Target, a response regulator receiver domain from Algoriphagus: MSESKKILVGEDSSIIINLTKNVLAFENYQMKAARNGKQVLEFLEKEPFDLILMDISMPVMDGVECTRLIRSHSNPAVSKLPIIAISGNIHNYTPEEFRRLGFDDFIQKPLDYDKVLATVKKILS

Starting binder, a nanobody of 121 residues: QVQLVESGGGSVQAGGSLRLSCAASGVVDSIDYMGWFRQAPGKQREFVAAIKTSTGKTYYADSVKGRFTITRDNAKNTMYLQMDSLKPEDTAVYYCNALVELKPDEEDDYWGQGTQVTVSS

The two are predicted to dock like this:
Amino acid sequence: MSESKKILVGEDSSIIINLTKNVLAFENYQMKAARNGKQVLEFLEKEPFDLILMDISMPVMDGVECTRLIRSHSNPAVSKLPIIAISGNIHNYTPEEFRRLGFDDFIQKPLDYDKVLATVKKILS
Amino acid sequence: QVQLVESGGGSVQAGGSLRLSCAASGVVDSIDYMGWFRQAPGKQREFVAAIKTSTGKTYYADSVKGRFTITRDNAKNTMYLQMDSLKPEDTAVYYCNALVELKPDEEDDYWGQGTQVTVSS
Repeated sequence: MSESKKILVGEDSSIIINLTKNVLAFENYQMKAARNGKQVLEFLEKEPFDLILMDISMPVMDGVECTRLIRSHSNPAVSKLPIIAISGNIHNYTPEEFRRLGFDDFIQKPLDYDKVLATVKKILS
Repeated sequence: QVQLVESGGGSVQAGGSLRLSCAASGVVDSIDYMGWFRQAPGKQREFVAAIKTSTGKTYYADSVKGRFTITRDNAKNTMYLQMDSLKPEDTAVYYCNALVELKPDEEDDYWGQGTQVTVSS
């Protein structure tokens, strides 16, 4: 029996964090929330994760800068983590630009939480 | 900018009911979700319920499912929390919250000042 998957969520909104946690719990995924890109990096140094949901727009360090640093990490368990971008302004980026920035997939805001769960399941399957 | 004003808090015996209201004003057309959080003395603020403004889809913490009902009157930009079968452990300050997207990729949480709910055994 494999252990349940653990998702790191970079997001600074309390309601988004809690709604995401609610839908991820349906699949028994565990979740930890980081409220800015710097906190994302701090948690990656402290414990393992299986996937990152990364809001592009975060205070202190945004999700693009954070992803660049993750992809440059010397440890492949960190640098190769699946990262799904969450963006309200997906039209500012082509899919090729998202992939070049280091993202494996993206989800358009405002969030459909059933789609969030489906996208996470697809990547983790 | 959004302003949130809660009302309806008070004291009630266990098994009783209360109805909280949260009136939103300001840039209300940009509100994606409205919700309730609560904080008991010495505890972290915890999620209670939320409603998506565009669809009316609701979400509840497990501890309140079946006892609390969240609704929204879109015309009045007012959210309600009907709290039935209240227990002493529901005693807390209840905060209204709104998630607002003023610009793409920029969301802000707005909070009310809170309203006290006290449930006596």

Receiver domains are signaling modules of bacterial two-component systems. The site followed here combines three kinds of surface. Helix residues I15, I16 and L19 form a greasy patch, with P110, L111 and Y113 nearby. Acidic D12 and D55 sit close to basic K109, with R35 also in reach. Around them lie the small polar residues S13, S14, S57 and S87, and the loop residues G88 and N89.

Both the structures and the verdicts below are computed; nobody has measured binding for any of these designs. Binder residues are counted sequentially along the chain, not by an antibody numbering scheme. The "parent" is the best design so far, and each mutant is built on it and compared with it.

## Mutant 1: D29G, K52V, E101Q

One mutation falls in each binding loop: D29G in CDR1, K52V in CDR2 and E101Q in CDR3. The starting design has no confidently modelled placement on the target, so we cannot say what the old residues touch. The mutations remove two acids and one base.

Together, D29G, K52V and E101Q likely make the binder far tighter than the parent, and the mutant becomes the new parent. It now has a confident pose, in which V52 lightly contacts target L19, Q101 lightly contacts G88, and G29 has no steady contact. A plausible reason is that uncharged V52 suits the greasy surface better than lysine does, but the three mutations are not separated.

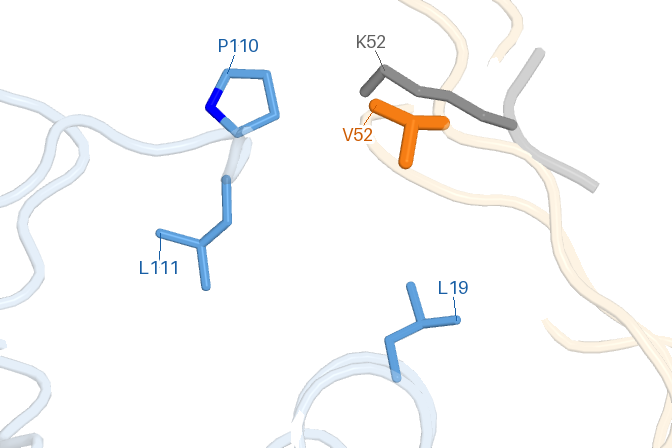
K52V in CDR2, with the old side chain in gray, the new one in orange, and target residues L19, P110 and L111 in blue. The close-ups each come from a single predicted structure, whose polar contacts are dashed; a bond that most other predictions lack is treated as absent in the text.

## Mutant 2: D32L, E106Y, E107D

In the parent, D32 of CDR1 rests against target P110. In CDR3, E106 has no steady contact, while E107 forms a salt bridge with K109 but also lies near the like-charged E11 and D55. E107D keeps the acid and shortens it.

Scoring of D32L, E106Y and E107D against the target places the mutant above the parent, so it is carried forward. D107 keeps the predicted salt bridge with K109, still has acids nearby (D12 and D55), and gains a hydrogen bond from its backbone to S57. L32 and Y106 make only light contacts, with P110 and S57. Elsewhere, V52 now packs against P110 and D105 against I56. The shorter acid may fit better between K109 and S57, though the gain belongs to the set.

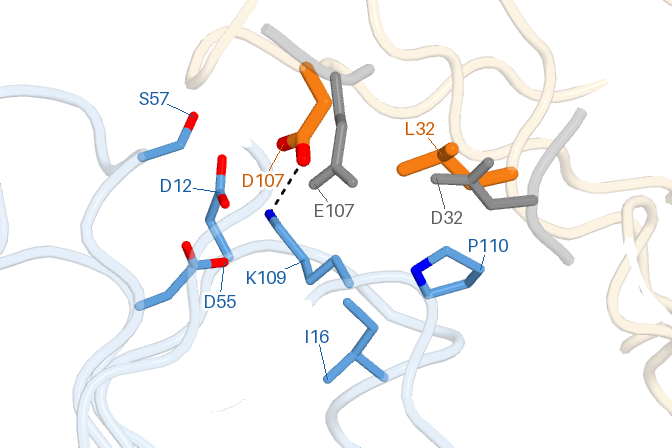
E107D and D32L, shown with target residues D12, I16, D55, S57, K109 and P110.

## Mutant 3: V28T

This single mutation swaps a greasy residue for a small polar one in CDR1. V28 has no steady contact with the target.

The V28T mutant will presumably show predicted binding about on par with the parent, which stays in place. T28 has no steady contact either, which fits a position that lies off the interface.

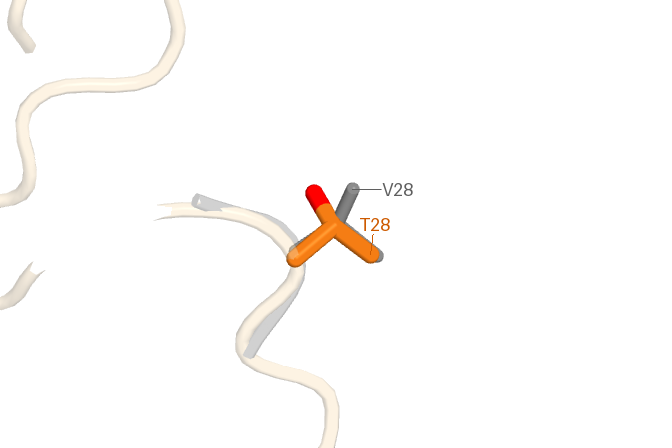
V28T in CDR1, with no target residue close enough to be drawn.

## Mutant 4: Y59V, N97F, D107Q

Y59 in CDR2 packs against target L19 and Y113. N97 in CDR3 sits on I15. D107 holds K109 by a salt bridge and S57 through its backbone. The mutations shrink an aromatic, add one, and neutralize an acid.

Y59V, N97F and D107Q likely make the binder much looser than the parent, which is kept. V59 reaches only V23, F97 stays on I15, and Q107 is left with faint contacts, including K109. Y33 and F37 also lose their packing on I15. Neutral glutamine cannot form a salt bridge with K109, which may account for part of the predicted loss; the shares of the three mutations remain unknown.

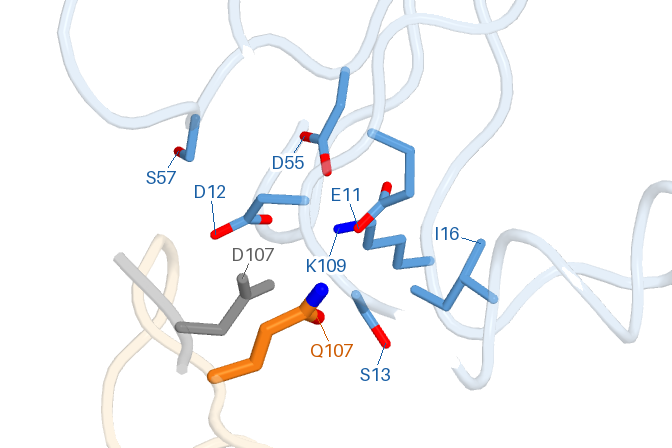
D107Q in CDR3, shown with target residues E11, D12, S13, I16, D55, S57 and K109.

## Mutant 5: K57H, L99F, D105E

K57 in CDR2 is only lightly in contact with target D114. L99 in CDR3 packs against S13 and I16. D105, also in CDR3, packs on I56, hydrogen-bonds to S87 and to the backbone of G88, and uses its own backbone to bond S57.

Scoring of K57H, L99F and D105E against the target places the mutant below the parent, which stays. Yet most contacts survive or grow: F99 adds K109, and E105 keeps its hydrogen bonds and adds one to the backbone of N89. H57 touches nothing steadily, and D107 loses its backbone bond to S57. That single loss is a thin explanation, so the contacts do not really account for the result.

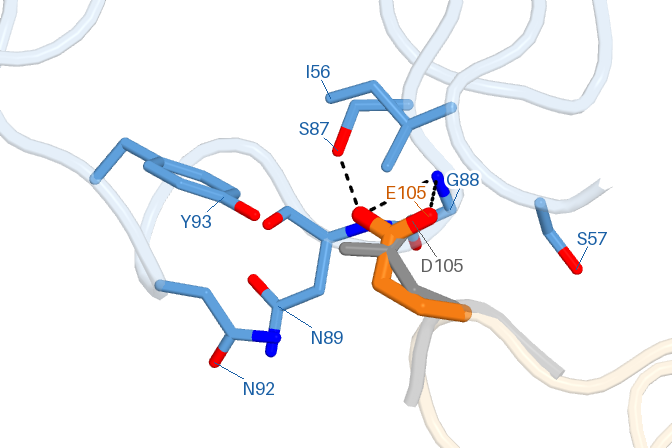
D105E in CDR3, shown with target residues I56, S57, S87, G88, N89, N92 and Y93.

## Mutant 6: L99Y, D107Y, D109H

All three mutations are in CDR3. L99 packs on target S13 and I16, D107 pairs with K109, and D109 hydrogen-bonds to the backbone of S14.

The L99Y, D107Y, D109H mutant is predicted to show weaker binding than the parent, which is retained. Y99 gains packing and a hydrogen bond at K109, Y107 packs on G88 and K109 and bonds to the backbone of G88, and H109 switches to D12. What disappears is the salt bridge between residue 107 and K109, along with nearby packing by P104 and D105. Tyrosine can touch a lysine but does not offer the negative charge of an aspartate, a likely contributor here.

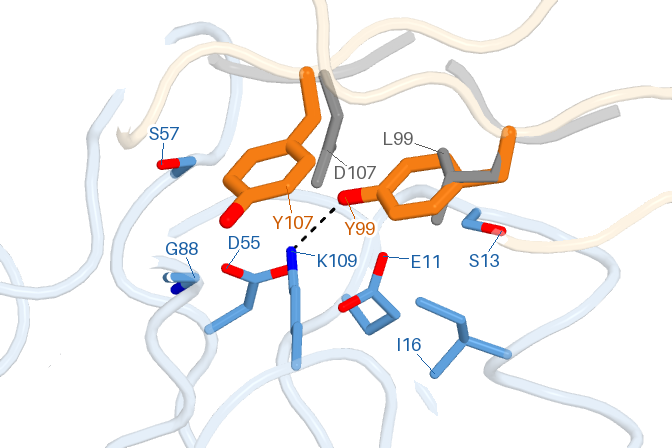
D107Y and L99Y, shown with target residues E11, S13, I16, D55, S57, G88 and K109.

## Mutant 7: Y33E, D107P, D109Q

Y33 in CDR1 is in the middle of the greasy patch, packing on target I15, I16, L19 and P110 and hydrogen-bonding to the backbone of L111. D107 and D109 in CDR3 hold K109 and the backbone of S14.

Y33E, D107P and D109Q likely make the binder far looser than the parent, which remains. The model no longer settles on a confident placement, so there are no new contacts to read. A charged glutamate is a poor match for isoleucine and leucine, and proline cannot replace the acid facing K109; either could contribute.

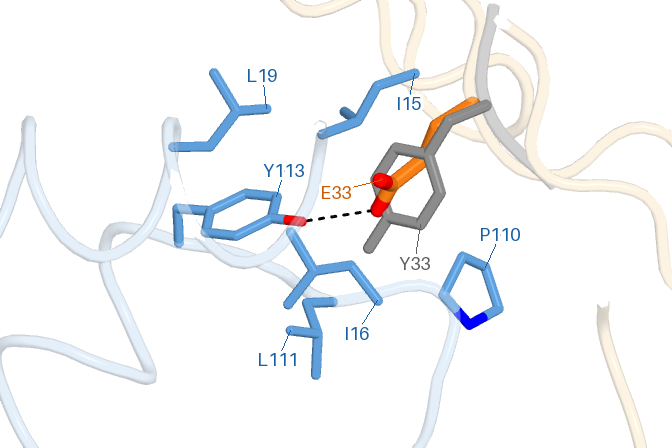
Y33E in CDR1, shown with target residues I15, I16, L19, P110, L111 and Y113.

## Mutant 8: Y33R, L99E, Y106S

Two residues that pack on the helix change to charged ones: Y33, with the contacts just described, and L99, which packs on target S13 and I16. Y106 makes only a light contact with S57.

Scoring of Y33R, L99E and Y106S against the target places the mutant far below the parent, which holds. Again there is no confident pose to interpret. Putting charge against a greasy surface is the likeliest reason, although the mutations were not tried separately.

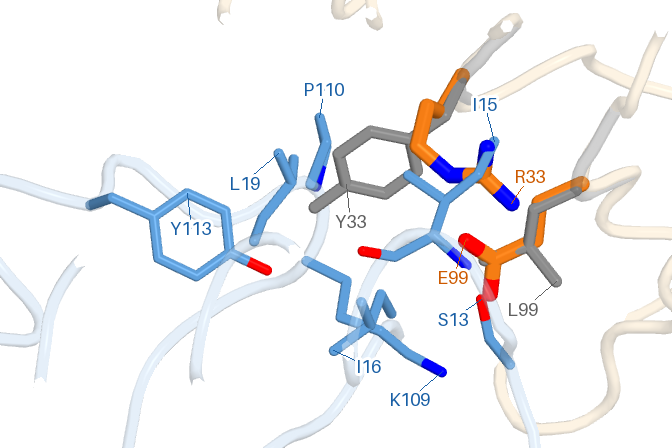
Y33R and L99E laid onto the parent's pose, shown with target residues S13, I15, I16, L19, K109, P110 and Y113.

## Mutant 9: Y33V, Y59F, L99S

Here Y33 becomes a smaller greasy residue, Y59 loses only its hydroxyl, and L99 becomes small and polar. In the parent, Y33 and L99 cover the helix while Y59 packs on target L19 and Y113.

The Y33V, Y59F, L99S mutant will presumably show weaker predicted binding than the parent, which stays. V33 keeps only I15, and S99 keeps I16 but not S13. F59 retains its partners and adds V23. The reduced greasy coverage from positions 33 and 99 is a reasonable suspect.

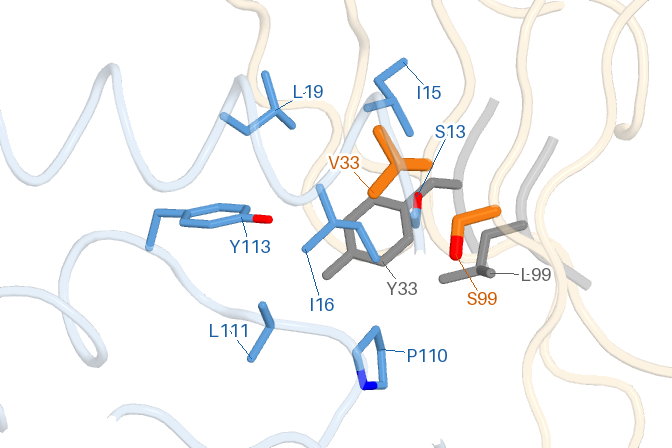
Y33V and L99S, shown with target residues S13, I15, I16, L19, P110, L111 and Y113.

## Mutant 10: L32P, L99A, Y106N

L32 in CDR1 and Y106 in CDR3 contact target P110 and S57 only lightly. L99 is the better-packed residue, lying on S13 and I16.

L32P, L99A and Y106N likely make the binder looser than the parent, which is kept. P32 loses its contact, A99 only grazes S13, and N106 stays lightly on S57. D107 also loses its backbone bond to S57, although D109 gains a salt bridge with R35. Alanine is smaller than leucine and covers less of the helix, which may matter most, but the set leaves this open.

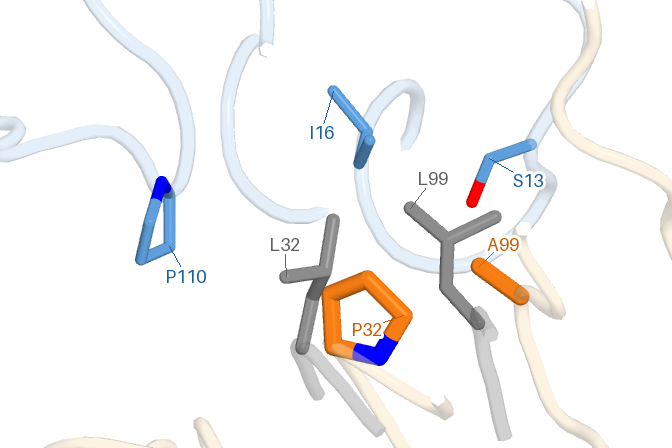
L99A and L32P, shown with target residues S13, I16 and P110.

## Mutant 11: D109E

This single mutation in CDR3 keeps the negative charge and lengthens the side chain. D109 hydrogen-bonds to the backbone of target S14.

Scoring of D109E against the target places it above the parent, and it becomes the new parent. E109 keeps the bond to the S14 backbone, adds one to the S14 side chain, and forms a salt bridge with R35. Since nothing else changes, the predicted gain belongs to this mutation, probably because the longer acid reaches R35.

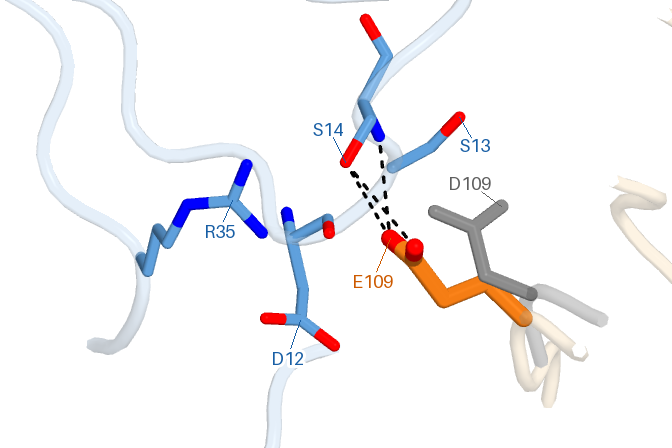
D109E in CDR3, shown with target residues D12, S13, S14 and R35.

## Mutant 12: V28T

The CDR1 mutation from earlier is repeated on the new parent. V28 still has no steady contact with the target.

The V28T mutant will presumably show predicted binding roughly on par with the parent, which is unchanged. T28 touches nothing steadily; the only shift is that D105 also packs on S87. Position 28 again appears neutral, as expected for a residue away from the interface.

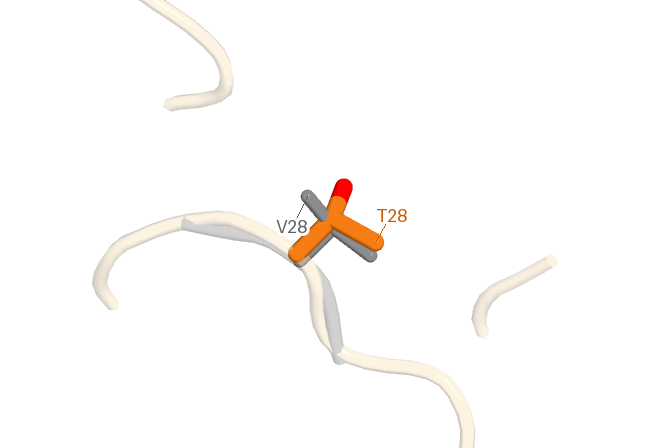
V28T on the newer parent, with no target residue close enough to be drawn.

## Mutant 13: V28T, T53I, K57T

V28T returns alongside two CDR2 mutations. None of the three old residues, V28, T53 or K57, has a steady contact with the target.

V28T, T53I and K57T likely make the binder tighter than the parent, so the mutant is carried forward. The new residues have no steady contacts either, and the contacts leave the gain unexplained. V28T alone is neutral on this same parent, so the benefit probably involves T53I, K57T or the combination.

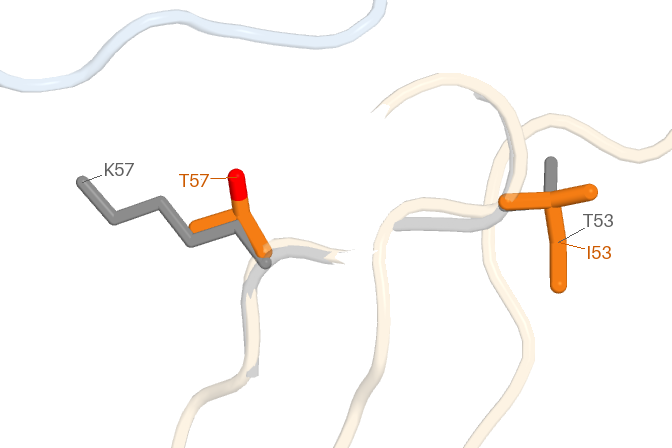
K57T and T53I in CDR2, with no target residue close enough to be drawn.

## Mutant 14: Y33F

This mutation removes one hydroxyl and keeps the aromatic ring. Y33 packs on target I15, I16, L19 and P110 and hydrogen-bonds to the backbone of L111.

Scoring of Y33F against the target places it far below the parent, which stays. F33 still packs on I15, I16 and L19 but loses P110 and the hydrogen bond to L111. Q101 also loses its bond to the backbone of G88. As a single mutation, this points to the hydroxyl: phenylalanine cannot make that hydrogen bond.

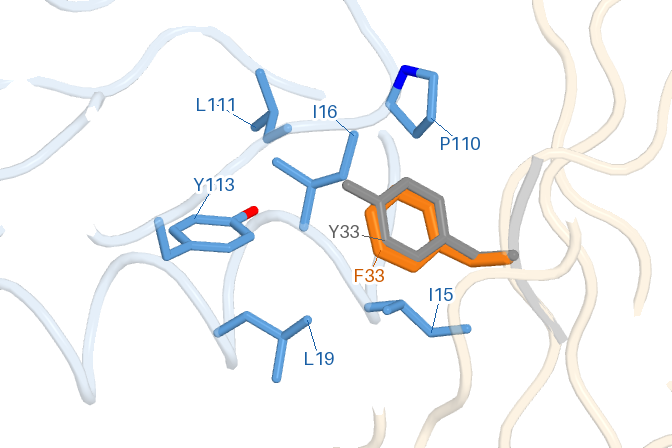
Y33F in CDR1, shown with target residues I15, I16, L19, P110, L111 and Y113.

## Mutant 15: V52Y, Y59W, D105Y

These mutations bring in larger aromatics. V52 packs on target P110, and Y59 on L19 and Y113. D105 packs on I56 and hydrogen-bonds to S87 and the backbone of G88.

The V52Y, Y59W, D105Y mutant is expected to show weaker binding than the parent, which is retained. Y52 holds P110, and W59 keeps its partners while adding P110. Y105 moves to N92 and Y93, giving up I56, S87 and G88. L99, Q101 and P104 each lose a contact as well. The clearest losses are in CDR3, so the swap of a compact acid for a bulky aromatic at 105 is a likely, unproven cause.

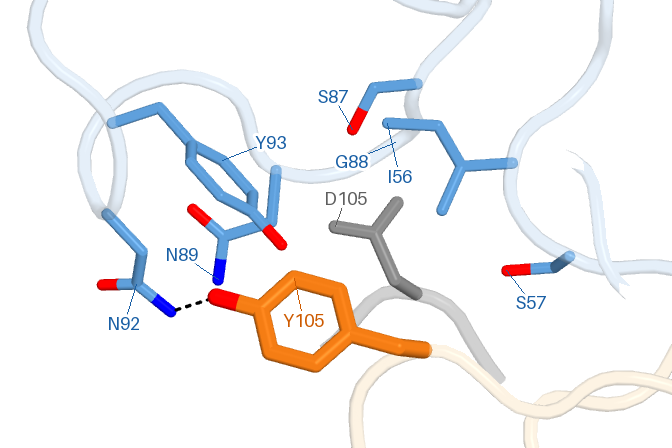
D105Y in CDR3, shown with target residues I56, S57, S87, G88, N89, N92 and Y93.

## Mutant 16: D105Y, D107V, E109N

Three CDR3 acids are replaced at once. D105 bonds to target S87 and the G88 backbone, D107 pairs with K109 and bonds to S57, and E109 pairs with R35 and bonds to S14.

D105Y, D107V and E109N likely make the binder far looser than the parent, which remains the best design. No confident pose is left. The mutant gives up the negative charges that face K109 and R35, a probable reason for the collapse, though not one that can be assigned to a single position.

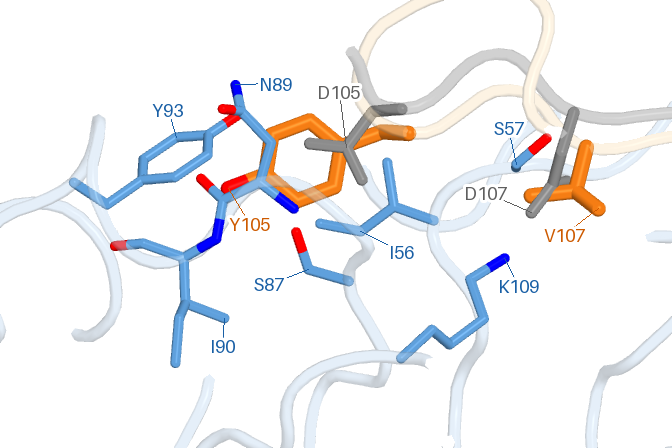
D105Y and D107V laid onto the parent's pose, shown with target residues I56, S57, S87, N89, I90, Y93 and K109.

## What this target wants from a binder

The best design overall is mutant 13, predicted to bind far better than the starting nanobody: QVQLVESGGGSVQAGGSLRLSCAASGVTGSILYMGWFRQAPGKQREFVAAIVISTGTTYYADSVKGRFTITRDNAKNTMYLQMDSLKPEDTAVYYCNALVQLKPDYDDEYWGQGTQVTVSS

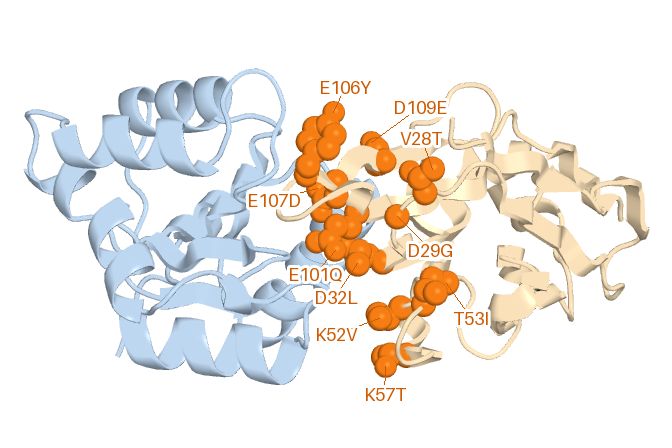
The whole final complex, with the target in pale blue, the binder in pale orange, and the side chains that differ from the start as orange spheres.

The predictions favor a binder that covers the greasy helix and also supplies acids to the basic residues beside it. Position 33 carries the clearest lesson. It wants tyrosine, because losing the hydroxyl alone is costly, and the sets containing valine, glutamate or arginine there also fare worse. Position 99 seems to want leucine: phenylalanine, tyrosine, serine, alanine and glutamate all appear in losing sets, though never alone. Around them, V52 packs on P110 and Y59 on L19 and Y113, and no set that replaces either one improves the design.

In CDR3, position 109 favors glutamate, which reaches both S14 and R35 and is supported by a single mutation. Position 107 favors aspartate, facing K109 and S57; glutamine, tyrosine, proline and valine all occur in losing sets. Aspartate at 105 also looks worth keeping, but glutamate and tyrosine were tried there only in company, and the glutamate result is poorly explained by contacts.

What to avoid, then, is charge against the isoleucine and leucine patch, and loss of the acids that face K109 and R35. Extra contacts alone are not a reliable guide, since some mutants gain them and still score lower. Finally, residues off the interface can be neutral, as at 28, or part of a gain, as with the set that includes T53I and K57T, whose cause remains open.